Interviewer: Which surface of the target does this antibody Fv cover?

Designer: The target is an antibiotic biosynthesis monooxygenase from Flavobacteriia. The Fv covers a charged loop, the strand following it, and neighbouring strands and helices, where basic side chains lie among aromatic ones. All structures and binding effects here are computed, and would need experiments to confirm them.

Interviewer: The target sequence is: MITRIVKLYFHPDKVQDFLDCFEDVKHKVNQFEGCRGMKLMRSETEVGLFFTYSQWDSESALENYRNSDTFKGLWSKIKPFFKEKSGAWTVADYYNGFNS

The starting Fv is: VH: EVKLEESGGGLVQPGGSMKLSCATSGFKFSKYDMDWVRQSPEKGLEWVAEIYSPERFYATYYAESVKGRFTISRDDSKRRVYLQMNTLRAEDTGIYYCTGSRQEIGGLDYWGQGTLVTVSA VL: DVVMTQTPLSLPVSLGNQASISCRSSQSLLAVDGNNQLHWYLQKPGQSPKLLIYKGSNRFSGVPDRFSGSGSGTDFTLKISRVEAEDLGVYFCSQSLQFPLTFGSGTKLEIK

Predicted complex (target, then binder):
Amino acid sequence: MITRIVKLYFHPDKVQDFLDCFEDVKHKVNQFEGCRGMKLMRSETEVGLFFTYSQWDSESALENYRNSDTFKGLWSKIKPFFKEKSGAWTVADYYNGFNS
Amino acid sequence: EVKLEESGGGLVQPGGSMKLSCATSGFKFSKYDMDWVRQSPEKGLEWVAEIYSPERFYATYYAESVKGRFTISRDDSKRRVYLQMNTLRAEDTGIYYCTGSRQEIGGLDYWGQGTLVTVSA
Amino acid sequence: DVVMTQTPLSLPVSLGNQASISCRSSQSLLAVDGNNQLHWYLQKPGQSPKLLIYKGSNRFSGVPDRFSGSGSGTDFTLKISRVEAEDLGVYFCSQSLQFPLTFGSGTKLEIK
């Protein structure tokens, strides 16, 4: 199981354009084979700052998503909107204090 | 020891094509976003293209002056970076450097020696 | 595009003296994570550029401590406390906050 965190920071006047693109694709990502779920988080204070948090069954599932029209289509549309270069991290739990 | 070694430069006519290669060793290639930067007397240092590390899904970015004509790629099994240059113009003339960065550094850590590309009739 | 402006373009200095080079960006380089995405390079005659300072003030591996970087936002300074002959060359600043990556035009350090 793989956890992925992505930082997305957009120009303020491009935020709505991003959200529109995201609405078109969010269910395709959540339902993508090997995806256990994805959520979009928005900073409460920094306009334009977003994070996605997602979980995947394996490296192979991530690879399939990376090569998909779903990802490529989304990314090509949002690339012009960035105020700062995106960041991405693949992580694993060291300690999980959340109740299930 | 870190090494980046560019090859494939030379003389080419306007409208021609050329493919640059960069062989790397001595660092964890998979952690790096890889770049091509060119240098000419007229424009100084000019960023050309970047390809992200596998962790960042190999996303590619291009300078507007080369978009649609140049393609950056990488082969992580061979620790190599490539720049396919099509429809070359006189203003593409310069020394092309292979370089790269990590998210932790941000700056371009290591640079090759460069390969000269001359686009002339 | 972020425009990077360096001053001076040429800096004559006596060996052993301090040198100071300025870099100004057309917009803030302070990223949302609190780091300035501003970097300094030295290109010695006949060589490729080499990274000196990253993220405003951090010396890269192997860089002598006579090199220091300071500043934030739009105004940055590279300082060499005691210039040595091996420090000759052209110094570039650059930003990596957003694409396209951009460089200053360079400052040529010359020995008087």

Designer: Numbering is sequential along each chain. Antibody residues are marked heavy-chain or light-chain; the rest are the target's.

Interviewer: Heavy-chain Tyr52 rests against Lys85, and light-chain Ala31 grazes Glu84. Does heavy-chain Y52D with light-chain A31R weaken binding?

Designer: Yes, predicted binding falls sharply. No reliable pose emerges, so contacts cannot explain the loss. The starting Fv remains the working design.

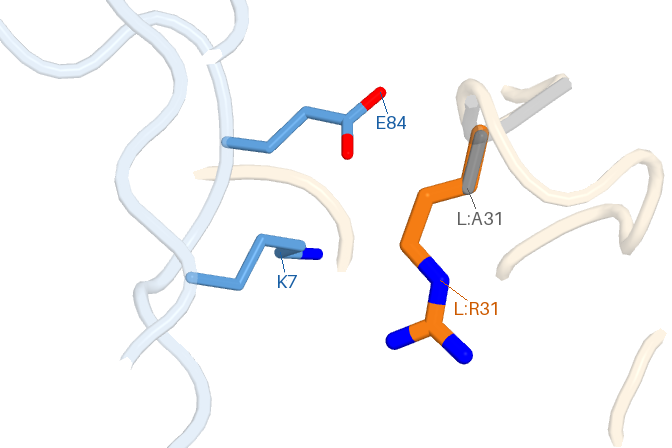
Light-chain A31R near target Lys7 and Glu84, with the old side chain gray, the new one orange and target residues blue. Here and below, any dashes link polar atoms that lie close in one sampled model; a bond that most other predictions lack is treated as absent in the text.

Interviewer: Heavy-chain Ala59 brushes Trp75, while light-chain Leu97 lies against Glu84 and pairs backbones with Lys85. In the model, do heavy-chain A59G and light-chain L97F tighten or loosen the complex?

Designer: They loosen the modelled complex. Phenylalanine keeps leucine's contacts, but glycine has no lasting contact. Either added flexibility or added bulk could be responsible.

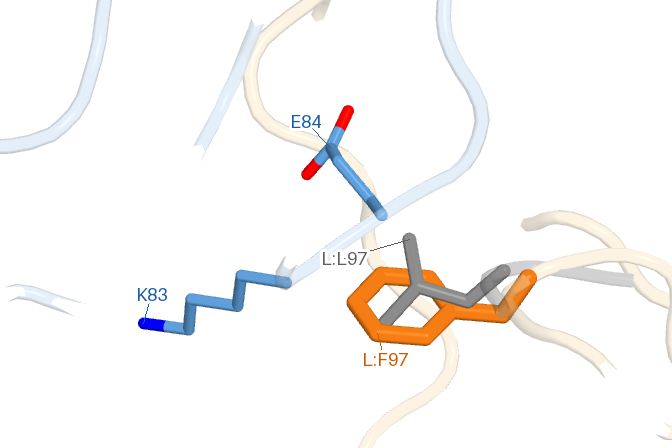
Light-chain L97F beside target Lys83 and Glu84.

Interviewer: Light-chain Val32, in CDR-L1, touches Tyr9, Glu46, Leu49 and Glu84. Estimate whether V32Y improves, impairs or maintains binding.

Designer: It likely impairs predicted binding. Tyrosine keeps a backbone hydrogen bond to Glu84 but trades packing against Glu46 and Glu84 for Lys7, and heavy-chain Phe57 loses Tyr65. The ring may fit less snugly than valine.

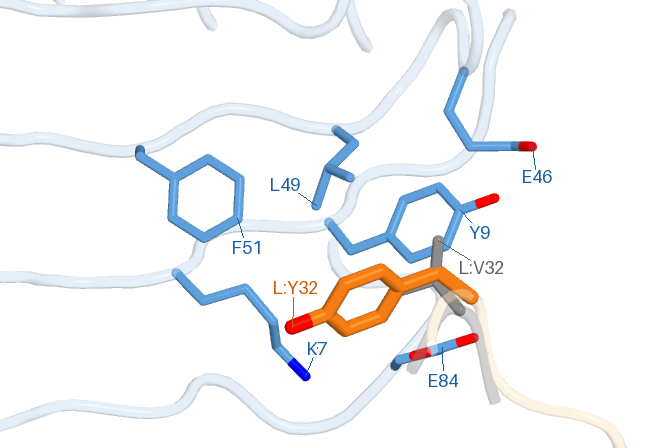
Light-chain V32Y among target Lys7, Tyr9, Glu46, Leu49, Phe51 and Glu84.

Interviewer: Heavy-chain Phe57, in CDR-H2, nestles among Arg4, Leu62, Tyr65, Arg66 and Phe71. Predict which way F57D shifts affinity.

Designer: Neither way; predicted affinity is about unchanged, so phenylalanine stays. Aspartate forms a salt bridge with Arg4 and still touches Arg66 and Phe71. The charge pairing may offset the lost packing.

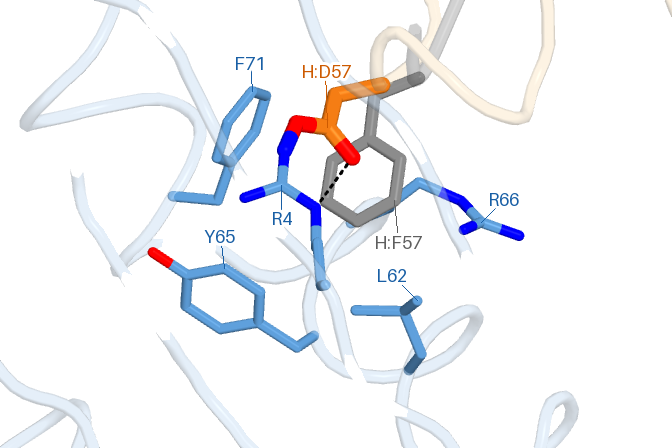
Heavy-chain F57D among target Arg4, Leu62, Tyr65, Arg66 and Phe71.

Interviewer: Heavy-chain Glu50 forms a salt bridge with Lys85. Heavy-chain Arg56 sits near that lysine, hydrogen-bonds to the Ser86 backbone and touches Ala88. What's the binding outcome of E50M with R56K?

Designer: A predicted reduction. Methionine only skims Lys85, and the new lysine hardly reaches Ala88. Losing the salt bridge, the hydrogen bond or both probably accounts for it.

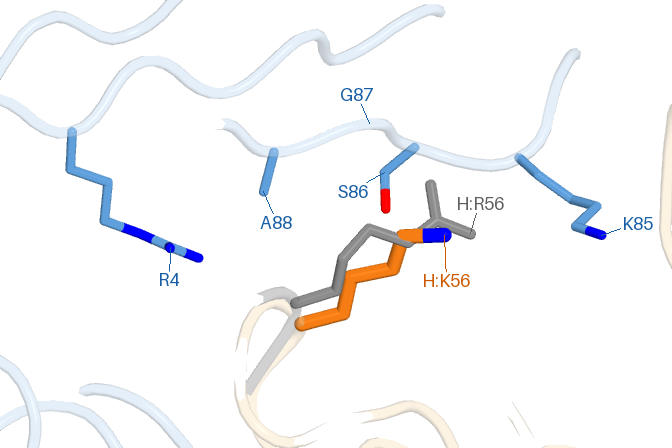
Heavy-chain R56K near target Arg4, Lys85, Ser86, Gly87 and Ala88.

Interviewer: Heavy-chain Ala59 scarcely meets Trp75, and light-chain Phe99 leans on Lys85. Your verdict on heavy-chain A59V with light-chain F99H: a help, a hindrance or neither?

Designer: A large predicted help, and this mutant becomes the working design. Valine packs against Phe71 and Trp75, histidine stays against Lys85, and heavy-chain Arg56 no longer sits near that like charge. Filling the aromatic patch is a plausible reason, though neither substitution is tested alone.

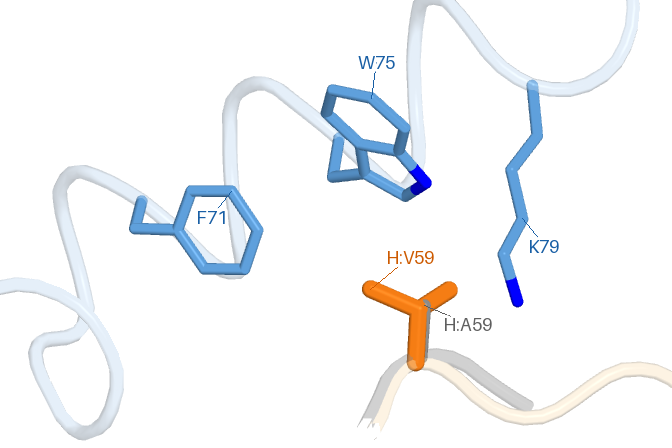
Heavy-chain A59V beside target Phe71, Trp75 and Lys79.

Interviewer: Heavy-chain Gln103, in CDR-H3, hydrogen-bonds to the Ala88 backbone and touches Trp89. Light-chain Val32 sits among Tyr9, Glu46, Leu49 and Glu84. Does heavy-chain Q103L with light-chain V32R weaken binding?

Designer: Yes, severely in the prediction, with no trustworthy pose to inspect. Leucine cannot make glutamine's hydrogen bond and arginine may crowd valine's site, but both explanations are conjecture.

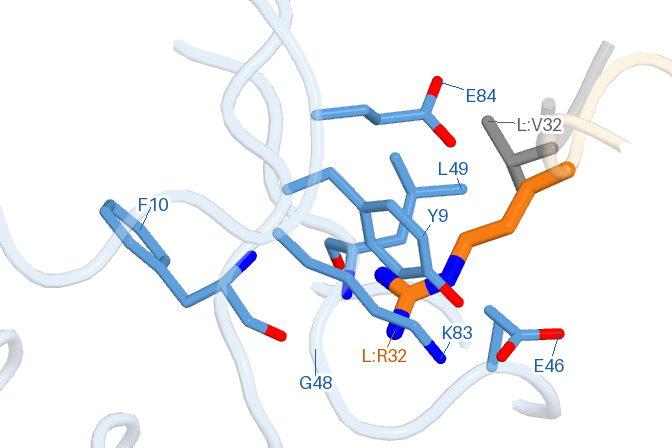
Light-chain V32R laid onto the earlier design's pose, near target Tyr9, Glu46, Leu49 and Glu84.

Interviewer: Heavy-chain Glu55 hydrogen-bonds with Arg4 and the Thr90 backbone, heavy-chain Gln103 with Ala88, and both touch Trp89. Light-chain Leu101 grazes Lys85. Do heavy-chain E55D and Q103I with light-chain L101Q tighten or loosen the modelled complex?

Designer: They loosen it greatly in the model. Aspartate retains only its backbone bond to Arg4, isoleucine merely brushes Trp89, and light-chain Gln101 remains marginal. Losing both hydrogen bonds to the strand's backbone is the likely cost.

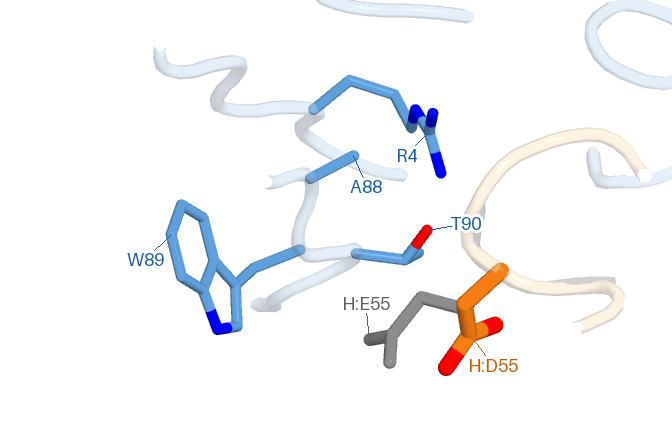
Heavy-chain E55D near target Arg4, Ala88, Trp89 and Thr90.

Interviewer: Light-chain Gln98, in CDR-L3, hydrogen-bonds to the Lys83 backbone. Estimate whether Q98P improves, impairs or maintains binding.

Designer: It is expected to impair it. Proline hardly contacts Lys83, and heavy-chain Tyr61 loses its hydrogen bond to Trp75. A rigid residue with no hydrogen-bond donor probably suits this spot poorly.

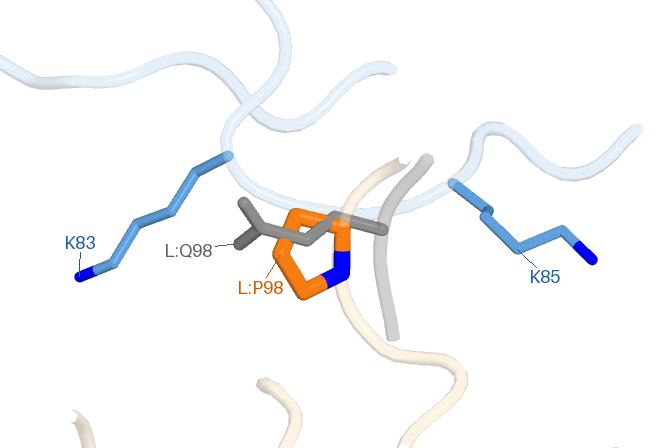
Light-chain Q98P beside target Lys83 and Lys85.

Interviewer: Heavy-chain Pro54 skims Arg66, heavy-chain Glu55 engages Arg4, Trp89 and Thr90, and light-chain Leu97 meets Glu84 and Lys85. Predict how affinity shifts with heavy-chain P54R and E55S plus light-chain L97I.

Designer: Downward; predicted affinity drops. Arginine gains a salt bridge to Glu59 and isoleucine preserves leucine's contacts, but serine loses Trp89 and Thr90. That loss may outweigh the new bridge.

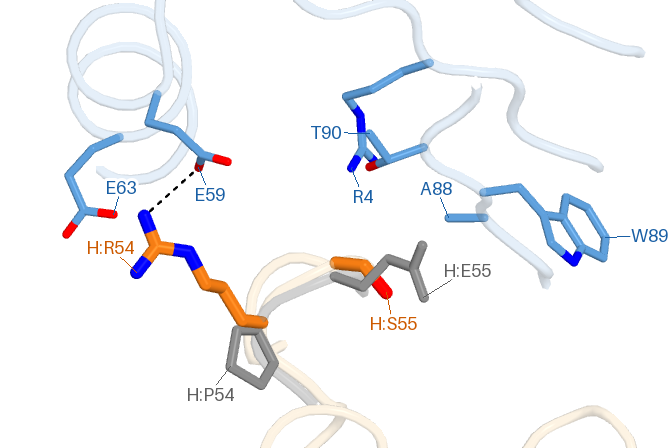
Heavy-chain E55S and P54R near target Arg4, Glu59, Glu63, Trp89 and Thr90.

Interviewer: Heavy-chain Phe57 lies between Arg4 and the helical surface around Arg66, with light-chain Leu97 against Glu84 and Lys85. What's the binding outcome of heavy-chain F57T with light-chain L97N?

Designer: A large predicted reduction, with a pose too uncertain to explain it. Threonine offers neither phenylalanine's bulk nor aspartate's charge, but the asparagine could also be responsible.

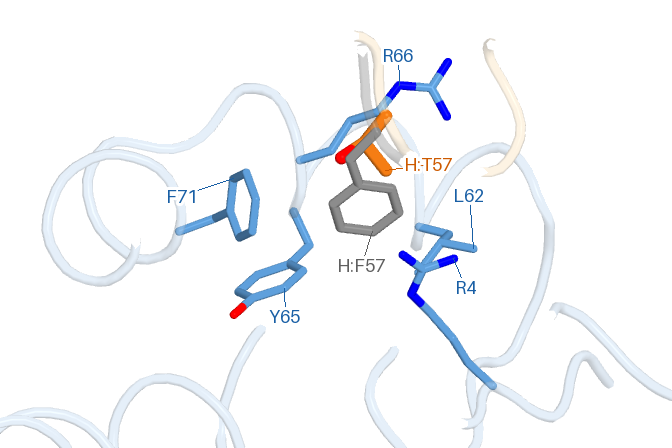
Heavy-chain F57T laid onto the earlier design's pose, among target Arg4, Leu62, Tyr65, Arg66 and Phe71.

Interviewer: Heavy-chain Arg56 bonds to the Ser86 backbone, and heavy-chain Phe57 touches Arg4, Leu62, Tyr65, Arg66 and Phe71. Are R56L and F57W together a help, a hindrance or neither?

Designer: A predicted hindrance. Leucine lies along Ser86 to Ala88 without the hydrogen bond, and tryptophan swaps Leu62 and Tyr65 for Val6 and Trp75. Heavy-chain Glu55 gains a bridge to Arg4 but loses Trp89, and heavy-chain Tyr61 loses its Trp75 bond. The new contacts apparently fail to repay those lost.

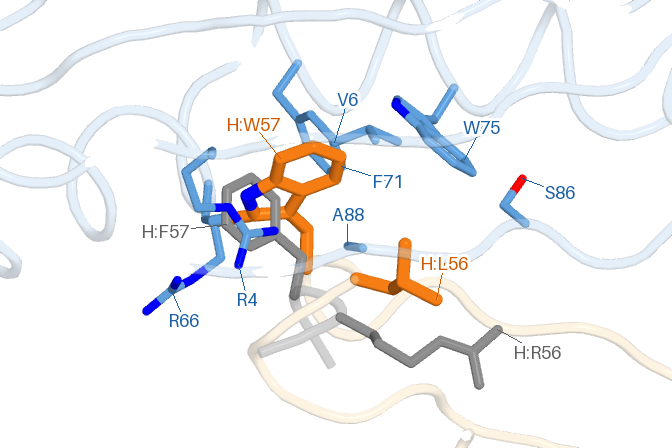
Heavy-chain F57W and R56L near target Arg4, Val6, Arg66, Phe71, Trp75, Ser86 and Ala88.

Interviewer: Heavy-chain Tyr58, in CDR-H2, rests on Arg66. Does Y58D weaken binding?

Designer: No, predicted binding looks unaffected, and tyrosine stays. Aspartate forms a salt bridge with Arg66, seemingly an even exchange for the packing.

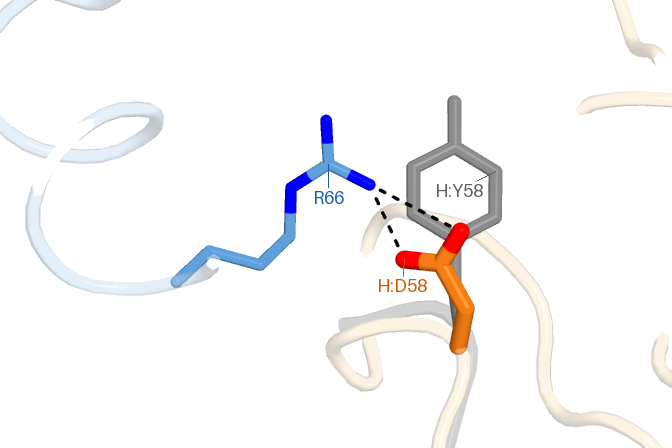
Heavy-chain Y58D beside target Arg66.

Interviewer: Heavy-chain Phe57 still sits among Arg4, Leu62, Tyr65, Arg66 and Phe71. On this working design, does F57D tighten or loosen the modelled complex?

Designer: It tightens the modelled complex and is kept. Aspartate now bridges both Arg4 and Arg66 while touching Phe71, and the heavy-chain Pro54 backbone bonds to Arg66. Heavy-chain Val59 trades Phe71 for Lys79, and heavy-chain Tyr61 loses its Trp75 bond. This substitution is neutral on the starting Fv, so heavy-chain A59V, light-chain F99H or both may help it pair with the second arginine.

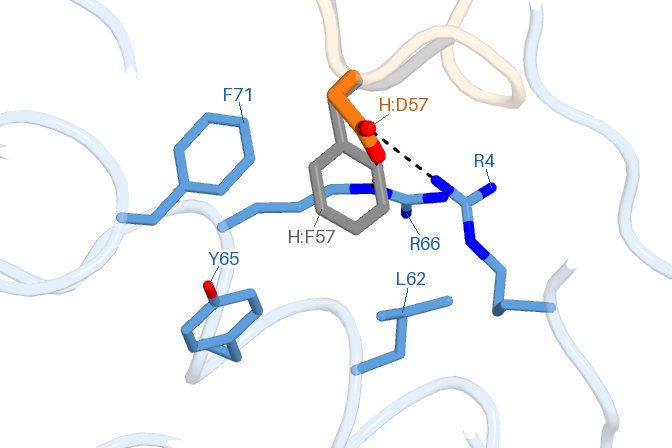
Heavy-chain F57D with target Arg4, Leu62, Tyr65, Arg66 and Phe71.

Interviewer: Heavy-chain Pro54 now bonds to Arg66, while heavy-chain Arg56 bonds to Ser86 and touches Ala88. Estimate whether P54D with R56T improves, impairs or maintains binding.

Designer: It likely impairs it, by a wide computed margin. Aspartate bridges to Arg66 but approaches the acidic Glu63, threonine loses the Ser86 bond, and heavy-chain Glu55 leaves Trp89. Repulsion and lost contacts may both contribute.

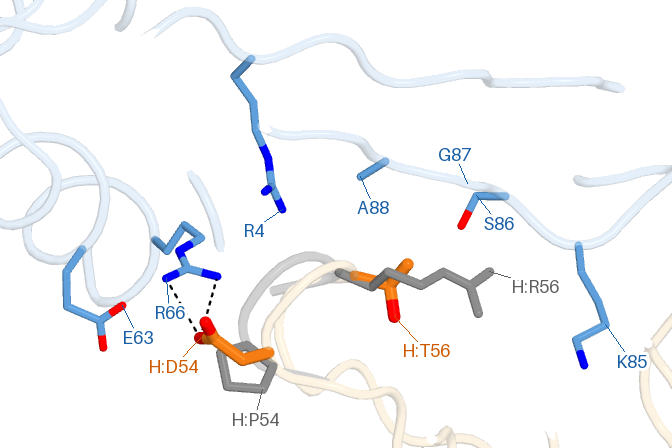
Heavy-chain R56T and P54D near target Glu63, Arg66, Ser86 and Ala88.

Interviewer: From those same contacts, with light-chain Leu101 grazing Lys85, predict how affinity shifts with heavy-chain P54F and R56V plus light-chain L101M.

Designer: Steeply downward, in the prediction. Phenylalanine lies against Glu63 and Arg66, valine makes only glancing contacts, and methionine has no stable partner. The Ser86 bond and the packing of heavy-chain Glu55 against Trp89 vanish again, suggesting a shared cause.

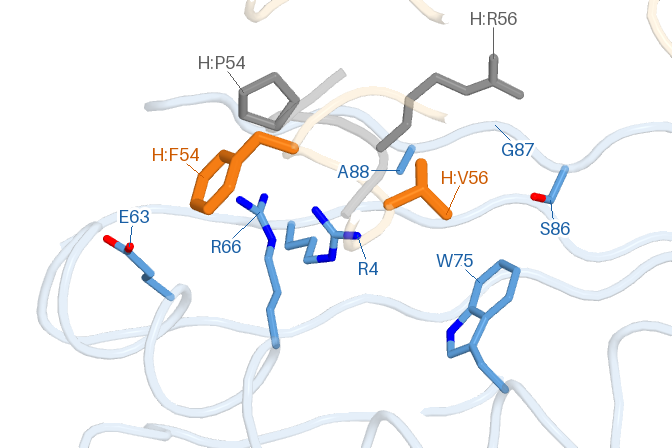
Heavy-chain R56V and P54F near target Arg4, Glu63, Arg66, Trp75, Ser86 and Ala88.

Interviewer: Heavy-chain Pro54 bonds to Arg66, light-chain Val32 touches Tyr9, Glu46, Leu49 and Glu84, and light-chain Leu101 brushes Lys85. What's the binding outcome of heavy-chain P54K with light-chain V32Y and L101D?

Designer: A predicted improvement, and all three are kept. Lysine bridges to Glu59 and retains the backbone bond to Arg66, despite their like charges. Aspartate pairs with Lys85, which loses its bridge to heavy-chain Glu50 but gains a bond to the light-chain Ser96 backbone. Tyrosine meets Lys7, Tyr9 and Leu49. Since it is unfavorable alone on the starting Fv, the new salt bridges may supply the gain, but this mutant cannot separate them.

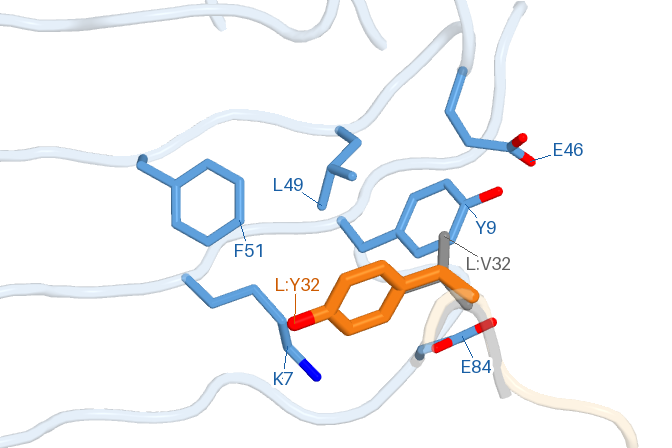
Light-chain V32Y with target Lys7, Tyr9, Glu46, Leu49, Phe51 and Glu84.

Interviewer: Which design comes out best overall?

Designer: That one, carrying heavy-chain P54K, F57D and A59V with light-chain V32Y, F99H and L101D. It is predicted to bind far better than the starting Fv, with a confidently modelled interface.

Its sequence is: VH: EVKLEESGGGLVQPGGSMKLSCATSGFKFSKYDMDWVRQSPEKGLEWVAEIYSKERDYVTYYAESVKGRFTISRDDSKRRVYLQMNTLRAEDTGIYYCTGSRQEIGGLDYWGQGTLVTVSA VL: DVVMTQTPLSLPVSLGNQASISCRSSQSLLAYDGNNQLHWYLQKPGQSPKLLIYKGSNRFSGVPDRFSGSGSGTDFTLKISRVEAEDLGVYFCSQSLQHPDTFGSGTKLEIK

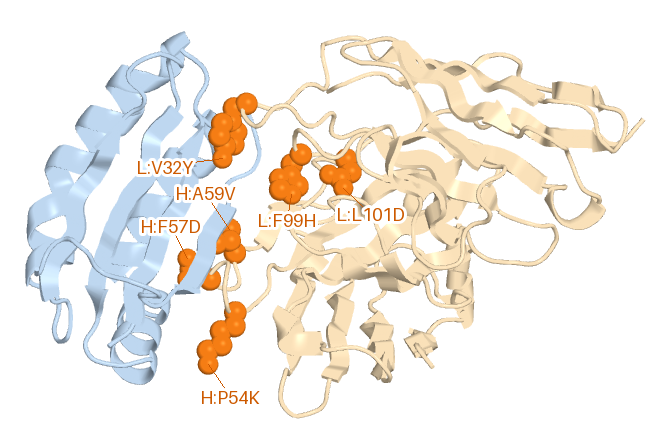
The whole final complex, with the target pale blue, the binder pale orange and side chains that differ from the start as orange spheres.

Interviewer: What does this target want from a binder?

Designer: The predictions favor matched charges: aspartate at heavy-chain 57 between Arg4 and Arg66, an acidic partner for Lys85 such as light-chain Asp101, and possibly lysine at heavy-chain 54 facing Glu59. They also favor a compact hydrophobic residue at heavy-chain 59 against Trp75, together with histidine at light-chain 99. Only the gain at heavy-chain 57 is isolated, and it depends on the surrounding sequence.

They favor keeping the long polar side chains that reach the target's backbone: heavy-chain Glu55, Arg56 and Gln103, and light-chain Gln98. Heavy-chain 58 accepts either tyrosine or aspartate. Every mutant that replaces one of those long polar residues has weaker predicted binding, usually alongside other substitutions, so the predictions argue against shortening them or making them hydrophobic, and more tentatively against placing an acid beside Glu63.